# Reading an Interface: A Minibinder Against a PIN Domain Protein

The target is a PIN domain-containing protein from Actinomycetota, and the sequence used here may be one domain of it. Many PIN domains are nucleases that cut RNA.

Target sequence: MSVPRVVLDSGVVDLAETDQEFRWVVRDLVEGGWEAVIPTVVLAEAVTGRPTDAPVNRAVKRLGTKDTDQAMARRAGQLRSGAERAKTRRVPSGIDAIVAAHAADAGAGVVFTTDPVDLRRLLADFPQIAVERP

The binder is a 94-residue minibinder built mainly from helices. Starting design: MKRILTIDELIEILKRRRDRLPEDFQEELDKLIEELEKNKDDFPDFTITDDTAESFAVLQAVLLQAYGKEPSVRVKLLFVWLFSLVMEEVEEEE

Predicted structure:
Amino acid sequence: MSVPRVVLDSGVVDLAETDQEFRWVVRDLVEGGWEAVIPTVVLAEAVTGRPTDAPVNRAVKRLGTKDTDQAMARRAGQLRSGAERAKTRRVPSGIDAIVAAHAADAGAGVVFTTDPVDLRRLLADFPQIAVERP
Amino acid sequence: MKRILTIDELIEILKRRRDRLPEDFQEELDKLIEELEKNKDDFPDFTITDDTAESFAVLQAVLLQAYGKEPSVRVKLLFVWLFSLVMEEVEEEE
């Protein structure tokens, strides 16, 4: 089994630096061998061009980012289509689907998000990937 | 792969892998191990396979029963971590 991943969506990237308890949780996981993943595309939502970007920049410096190749992007599309068919007319965003794909690529893990509803829909077939608020 | 685990085997795996966890996770694991040891007869043997979702669900059910209450985020993370460690051990045996 691959190493477990801790994946951060756009709403929690800055909190990984500013929320002391959340920062410690992420640190504990990484020191325990988990791979921290900030998908590069998440910055399109997390960065504002304002001074409040400082903690986003610090999180990126400390944890890095992970690009999405074509295979992963296609997998994101498959997860998104599965979530669309399951229920409501509201389709999860492409960025949420990419976040979910990065998480699903690991054998176990967690996605941290401020809004778990769409990610839980995308990851319905992956109960070994927890979806939690910080 | 197909691996049938008894509760005794699960406990031994968890004990062998305990030091992979940070101290506060180790303390919570110790409580789980104590409950598993006390209540061994309450748990059937269970199966770990290549179906990751099903294998996690089976292990999670055992851990939830042993924990006995609604898990916090940290306890949910512990369950995910323990699953990863159990899978690592089972794969190394093969």
């Amino acid at each position: 089994m691959s190493v477990p991943r801790v994946v951060l969506d756009s709403g929690v990237v800055d909190l990984a630096e500013t929320d002391q308890e959340f920062r410690w949780v992420v640190r504990d996981l990484v020191e325990g061998g988990w791979e921290a993943v900030i998908p590069t595309v998440v910055l399109a939502e997390a960065v504002t061009g304002r001074p409040t970007d400082a903690p986003v920049n610090r999180a990126v410096k400390r944890l890095g980012t992970k690009d999405t190749d074509q295979a992963m992007a296609r997998r994101a599309g498959q997860l998104r289509s599965g979530a669309e068919r399951a229920k409501t007319r509201r389709v999860p965003s492409g960025i949420d689907a990419i976040v979910a794909a990065h998480a699903a690529d690991a054998g176990a893990g967690v996605v941290f998000t401020t809004d778990p509803v769409d990610l839980r829909r995308l990851l319905a077939d992956f109960p070994q990937i927890a979806v939690e608020r910080p | 792969m197909k691996r049938i685990l008894t509760i005794d085997e699960l406990i031994e795996i968890l004990k062998r892998r305990r030091d992979r966890l940070p101290e506060d996770f180790q303390e919570e694991l110790d409580k789980l191990i104590e409950e598993l040891e006390k209540n061994k007869d309450d748990f059937p043997d269970f199966t770990i396979t290549d179906d990751t979702a099903e294998s996690f669900a089976v292990l999670q059910a055992v851990l939830l029963q042993a924990y006995g209450k609604e898990p916090s985020v940290r306890v949910k993370l512990l369950f995910v971590w323990l699953f990863s460690l159990v899978m690592e051990e089972v794969e190394e045996e093969e």

The site on the target combines several surfaces. A helix contributes V25, D28, L29 and G32, with W34 just beyond it. Strands supply G109, V110, F112, A130 and E132. Loops add M1, P4, G107, A108, D125, P127, Q128 and R133. It is therefore largely nonpolar, with acidic spots at D28 and E132.

On the binder, helix 4 carries most of the contacts, while helix 3 covers P127 and Q128 and the start of helix 2 lies near D28. Structures here are computed, and the direction of every binding change is a computational prediction that no measurement has confirmed.

Each candidate below carries one or more mutations and is compared with the incumbent, the best design so far. Try guessing each answer before reading on.

## Helices 2, 3 and 4 across the site

What happens with D to K at position 24 in helix 2, F to T at position 56 in helix 3, and R to F at position 74 in helix 4?

Result: The modelled interface deteriorates, and the incumbent stays. D24 sits near the target's D28, a like charge, and K24 forms a salt bridge there instead. T56 still touches P127 and Q128, as F56 did, while F74 finds no lasting contact. Binder residues P22 and S84 lose D28 and P4. One plausible cost is the smaller nonpolar surface of T56, but the three mutations are not separated.

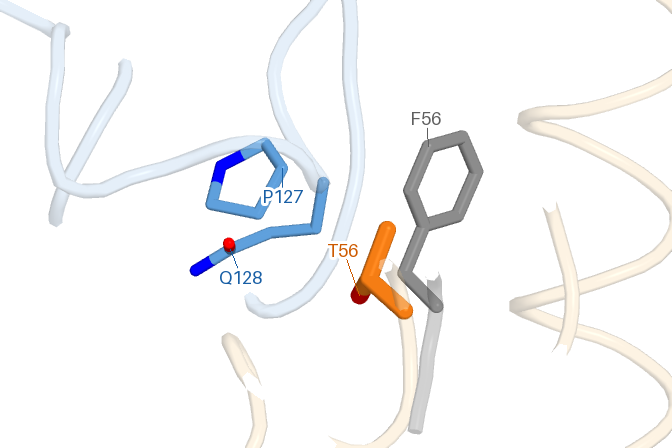
Close-up of F to T at position 56, with the old side chain gray, the new one orange, and target residues P127 and Q128 blue. Dashes in these pictures mark polar contacts in a single prediction; the description keeps to bonds found in a majority of the models.

What if A becomes L at position 53 in helix 3, with F to Y at position 83 and S to M at position 84 in helix 4?

Result: Computed binding goes down sharply, so the incumbent is unchanged. L53 keeps A53's contact with P127 and adds D125. M84 keeps P4 and adds M1 and A108. Y83, however, holds only Q128, where F83 also covered M1. The added bulk may be hard to fit, though the contacts cannot say which mutation does the harm.

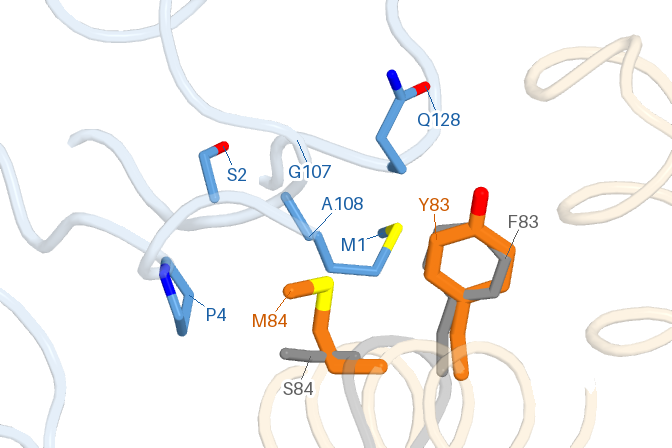
Close-up of F to Y at position 83 and S to M at position 84, near target residues M1, P4, A108 and Q128.

How does the interface respond to D to K at position 24, F to L at position 83, and E to D at position 91 near the end of helix 4?

Result: It deteriorates in the model, and the incumbent holds. K24 makes no lasting contact this time. L83 only grazes M1, A108 and Q128, where F83 sat firmly against M1 and Q128. D91 keeps the hydrogen bond to M1's backbone but loses E91's packing against that residue. Shorter or non-aromatic side chains probably cover M1 less well, although the changes came as a set.

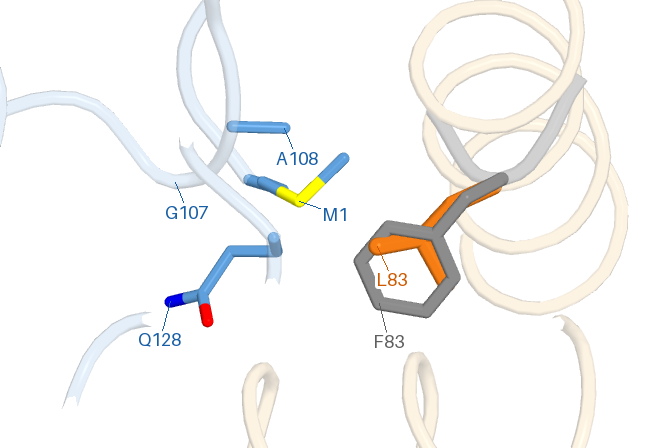
Close-up of F to L at position 83, near target residues M1, G107, A108 and Q128.

## The loop before helix 2

What does P to A at position 22, in the loop leading into helix 2, do on its own?

Result: The modelled interface improves, and this candidate becomes the incumbent. P22 rests against the target's D28, and A22 does the same. The contacts therefore do not explain the gain.

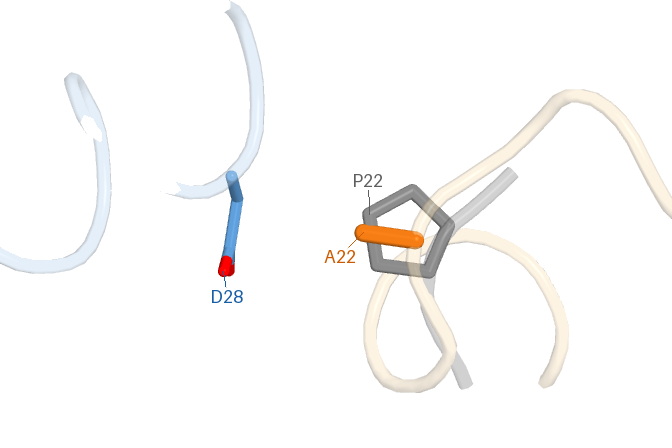
Close-up of P to A at position 22, beside target residue D28.

## The middle of helix 4

What follows from V to K at position 73, K to R at position 76, and W to Q at position 81?

Result: Computed binding goes down, and the mutations are set aside. K73 stays against E132 and adds hydrogen bonds to the backbone of R133 and P134. R76 keeps K76's salt bridge with E132. Q81 still meets L29 and W34 but loses G32, and S84 loses P4. Replacing a large aromatic ring with a polar side chain is a likely cost, though not an isolated one.

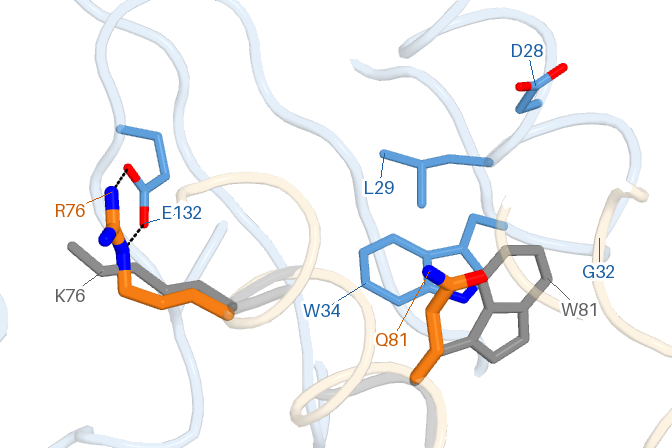
Close-up of K to R at position 76 and W to Q at position 81, near target residues D28, L29, G32, W34 and E132.

And W to M at position 81, with nothing else altered?

Result: The modelled interface deteriorates badly, so W81 remains in the incumbent. M81 keeps L29 and W34 but drops G32, and S84 again loses P4. Elsewhere, F25 comes to rest against D28 and R74 forms a salt bridge with it. These gains evidently do not compensate. The likely reason is that methionine, though nonpolar, lacks tryptophan's broad aromatic surface.

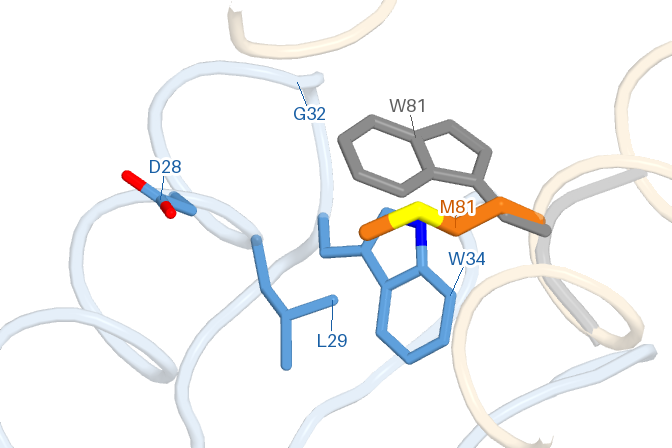
Close-up of W to M at position 81, near target residues D28, L29, G32 and W34.

Does V to M at position 73 matter?

Result: Computed binding stays about level, and the incumbent is kept. V73 lies against E132, and M73 holds that contact while reaching F112 too. The extra nonpolar contact brings no predicted benefit, so this spot seems to tolerate a longer side chain without rewarding it.

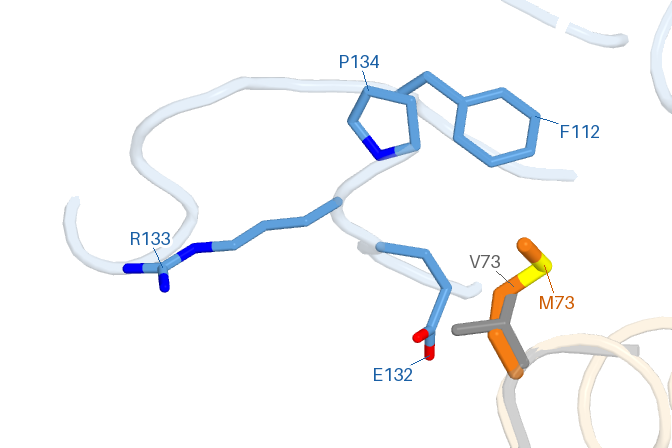
Close-up of V to M at position 73, near target residues F112, E132, R133 and P134.

## Around the target's first residues

What does S to V at position 84 in helix 4 bring?

Result: The modelled interface improves, and V84 joins the incumbent. Serine and valine both sit against P4, so the list of contacts is unchanged. A compact nonpolar side chain is probably a better match for proline than a polar one.

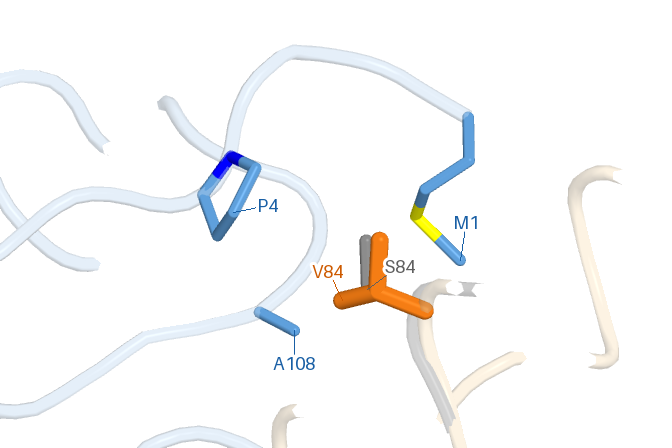
Close-up of S to V at position 84, near target residues M1, P4 and A108.

Would T to L at position 52 in helix 3 help or hurt?

Result: Computed binding goes down, and T52 stays in the incumbent. T52 rests on Q128, whereas L52 leaves it for M1 and G107. Nearby, V80 loses A108 and E91 loses its packing on M1. The larger leucine may be displacing its neighbors' contacts rather than adding to them.

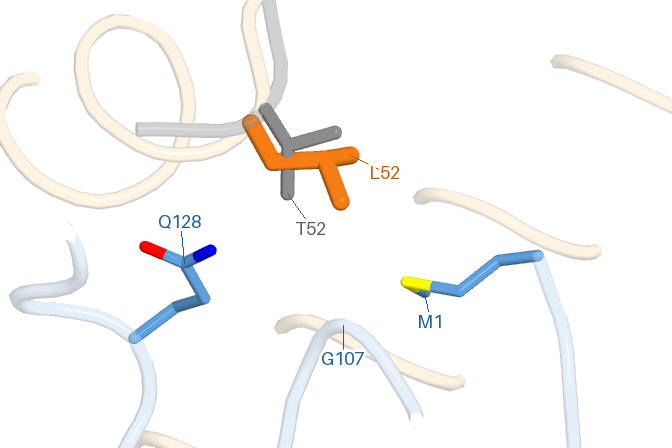
Close-up of T to L at position 52, near target residues M1, G107 and Q128.

## From P127 and Q128 to the W34 pocket

What is the effect of R to I at position 20 in helix 1, F to H at position 56, and K to S at position 76?

Result: The modelled interface deteriorates markedly, and the incumbent is unaffected. Position 20 merely brushes G32 either way, and H56 still meets P127 and Q128. S76 only grazes E132, where K76 had a salt bridge. Losing that charge pairing is a reasonable suspect, but H56 is also more polar than phenylalanine, and the set does not separate them.

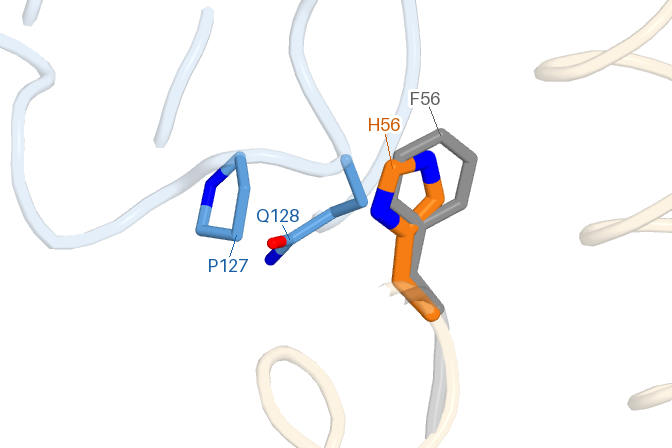
Close-up of F to H at position 56, near target residues P127 and Q128.

Can position 80 in helix 4 take V to Y?

Result: Computed binding drops steeply, and V80 is retained. V80 nestles against W34, A108 and G109. For Y80 the model settles on no reliable placement, so there are no new contacts to interpret. Tyrosine's size is the likely problem where valine already fits closely.

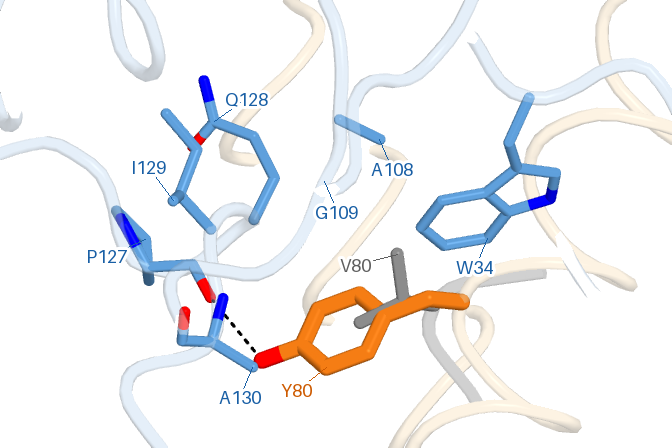
Close-up of V to Y at position 80, near target residues W34, A108, G109 and A130.

What about F to T at position 56, V to I at position 73, and V to E at position 80 together?

Result: The modelled interface again deteriorates by a wide margin, leaving the incumbent in place. None of the three new side chains has a dependable modelled position. In the incumbent, F56 covers P127 and Q128, V73 meets E132, and V80 meets W34, A108 and G109. A charged glutamate among mostly nonpolar neighbors is probably unfavorable, but blame cannot be assigned within the set.

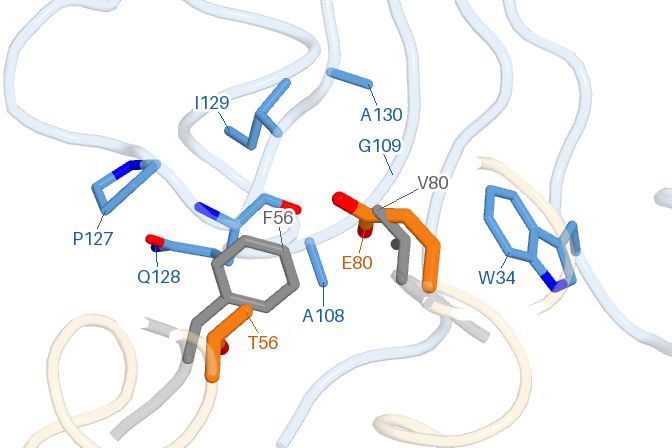
Close-up of F to T at position 56 and V to E at position 80, near target residues W34, A108, G109, P127 and Q128.

## Helix 4 against the strands

How do K to R at position 76, L to I at position 77, and E to D at position 88 perform as a group?

Result: The modelled interface improves, and all three mutations enter the incumbent. R76 keeps the packing and salt bridge with E132, and K76's proximity to the like-charged R120 is no longer seen. I77 touches L29, W34, V110 and F112, where L77 met only V110. D88 gains a hydrogen bond to M1's backbone, where E88 had no lasting contact. Wider nonpolar contact and added polar pairing may both contribute, in unknown shares.

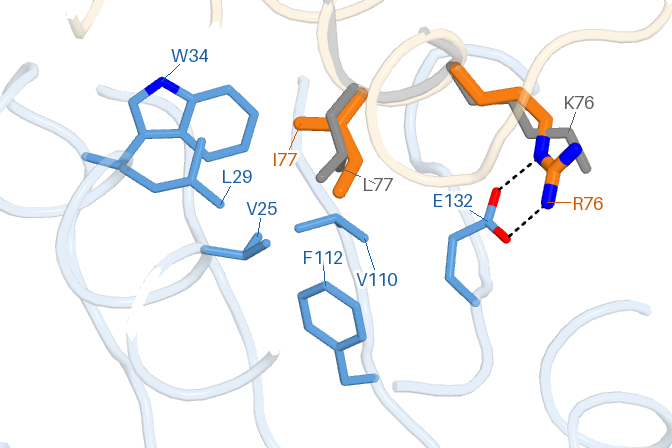
Close-up of K to R at position 76 and L to I at position 77, near target residues L29, W34, V110, F112 and E132.

## Helix 2 and the interface edge

What comes of D to R at position 24, F to W at position 25, and L to V at position 82?

Result: Computed binding goes down, and the incumbent stands. R24 forms a salt bridge with the target's E21. W25 keeps F25's contact with D28, adds V25, and hydrogen-bonds to D28. Position 82 has no lasting contact before or after, yet D88 loses its bond to M1. That loss may outweigh the new contacts, though the cause is not isolated.

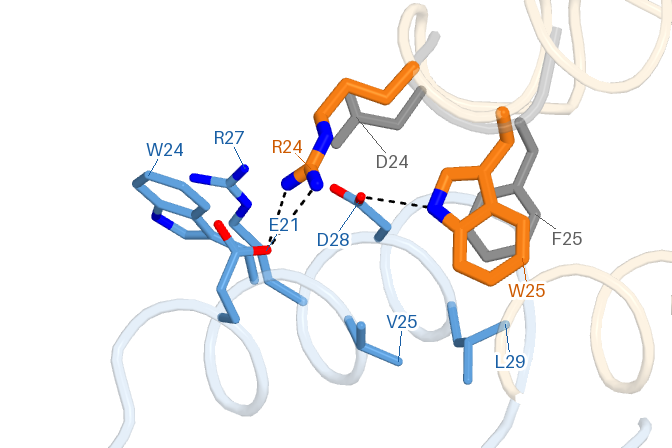
Close-up of D to R at position 24 and F to W at position 25, near target residues E21, W24, V25 and D28.

Does the picture change when F to W at position 25 comes with E to K at position 27 and V to D at position 75?

Result: The modelled interface deteriorates here too, and the incumbent is kept. W25 makes the same contacts with V25 and D28 as before. Positions 27 and 75 have no lasting target contact in either version. R76 loses its packing on E132, which may matter, but the contacts give no clear account.

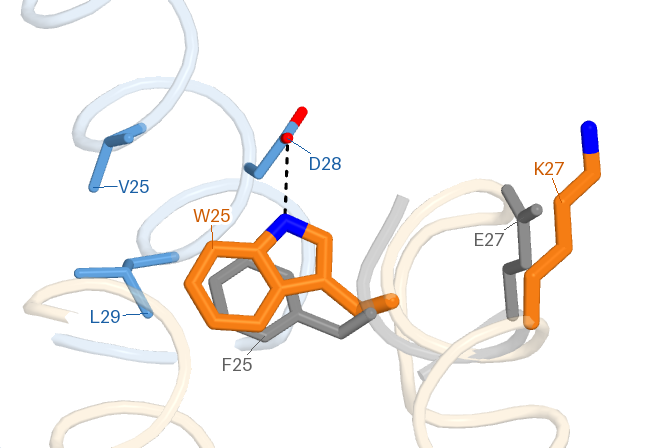
Close-up of F to W at position 25 and E to K at position 27, near target residues V25, D28 and L29.

What does T to S at position 49, in the binder's second strand, change?

Result: Computed binding is essentially unchanged, and the incumbent remains. Neither side chain has a lasting target contact, which fits the flat outcome. R76 does lose its packing on E132, with no evident penalty.

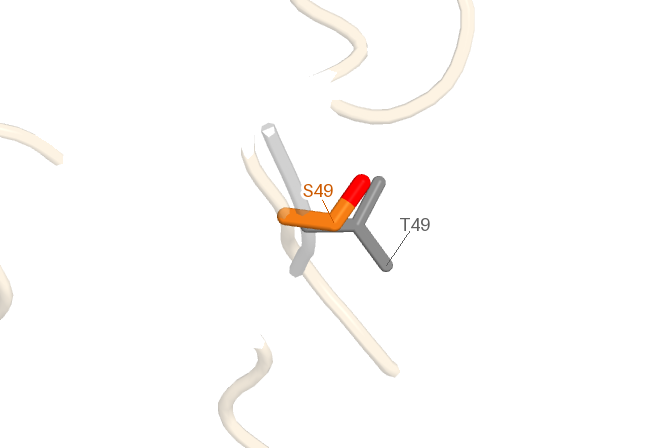
Close-up of T to S at position 49, with no target residue close enough to be drawn.

What if R becomes N at position 17 in helix 1, D becomes R at position 24, and V becomes K at position 73?

Result: The modelled interface comes out about even, so the incumbent is not replaced. Position 17 stays clear of the target. R24 lies against the target's W24, and K73 keeps E132 while hydrogen-bonding to the backbone of R133 and P134. R76 loses its packing on E132. Gains and losses may cancel, but the set cannot show it.

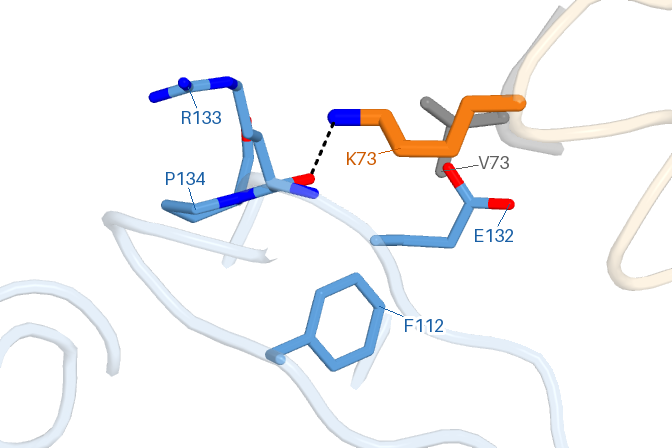
Close-up of V to K at position 73, near target residues F112, E132, R133 and P134.

## Helix 3 and the charged contacts of helix 4

How does the design fare with F to I at position 56, R to L at position 74, and R to V at position 76?

Result: Computed binding falls heavily, and the incumbent survives. I56 still meets P127 and Q128. L74 only brushes V25, where R74 had a salt bridge with D28, and V76 keeps its packing on E132 but not the salt bridge. D88 also loses M1's backbone. Removing two positive charges that face acidic residues is a likely cause, although I56 may share in it.

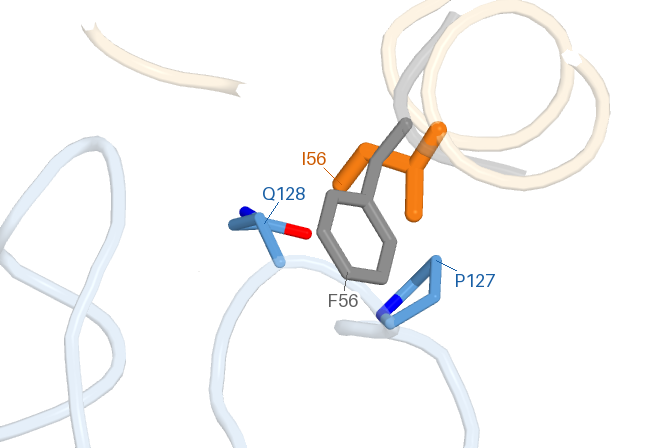
Close-up of F to I at position 56, near target residues P127 and Q128.

## The complete interface

The overall best is the incumbent that gained R76, I77 and D88, on top of the earlier A22 and V84. Its interface is modelled with confidence, and its predicted binding is far better than that of the starting design.

Final design: MKRILTIDELIEILKRRRDRLAEDFQEELDKLIEELEKNKDDFPDFTITDDTAESFAVLQAVLLQAYGKEPSVRVRILFVWLFVLVMDEVEEEE

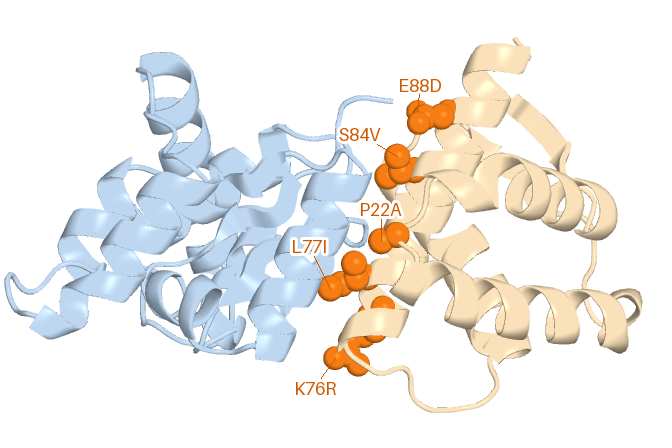
The whole final complex, with the target pale blue, the binder pale orange, and side chains that differ from the start shown as orange spheres.

## What this target wants from a binder

The predictions favor a helix 4 that presents a mostly nonpolar face. The clearest evidence concerns W81 and V80, where single mutations cost a great deal: keep a broad aromatic at 81 against L29, G32 and W34, and a small nonpolar side chain at 80 against W34, A108 and G109. Valine at 84 suits P4 better than serine. Isoleucine at 77 belongs to a favorable set, so its own share is unknown.

Charge matters at the acidic spots. A positive side chain at 76 is favored opposite E132, since both sets that removed it fared far worse. R74 pairs with D28 in the final model, and both sets that replaced it lost ground. At 24, reversing the charge near D28 never produced a predicted gain, even when a salt bridge formed.

Around M1, F83, M87, D88 and E91 work together, and both sets that changed F83 did worse. On helix 3, threonine is favored over leucine at 52, and phenylalanine at 56 looks worth keeping: every set that replaced it fell, though never on its own. Alanine at 22 is favored over proline for reasons the contacts leave open, while 73 and 49 appear tolerant.

What to avoid, then, is bulk or charge at 80, a smaller side chain at 81, and loss of positive charge at 76. More contacts alone are no guide: several candidates gained them and still scored no better in the predictions.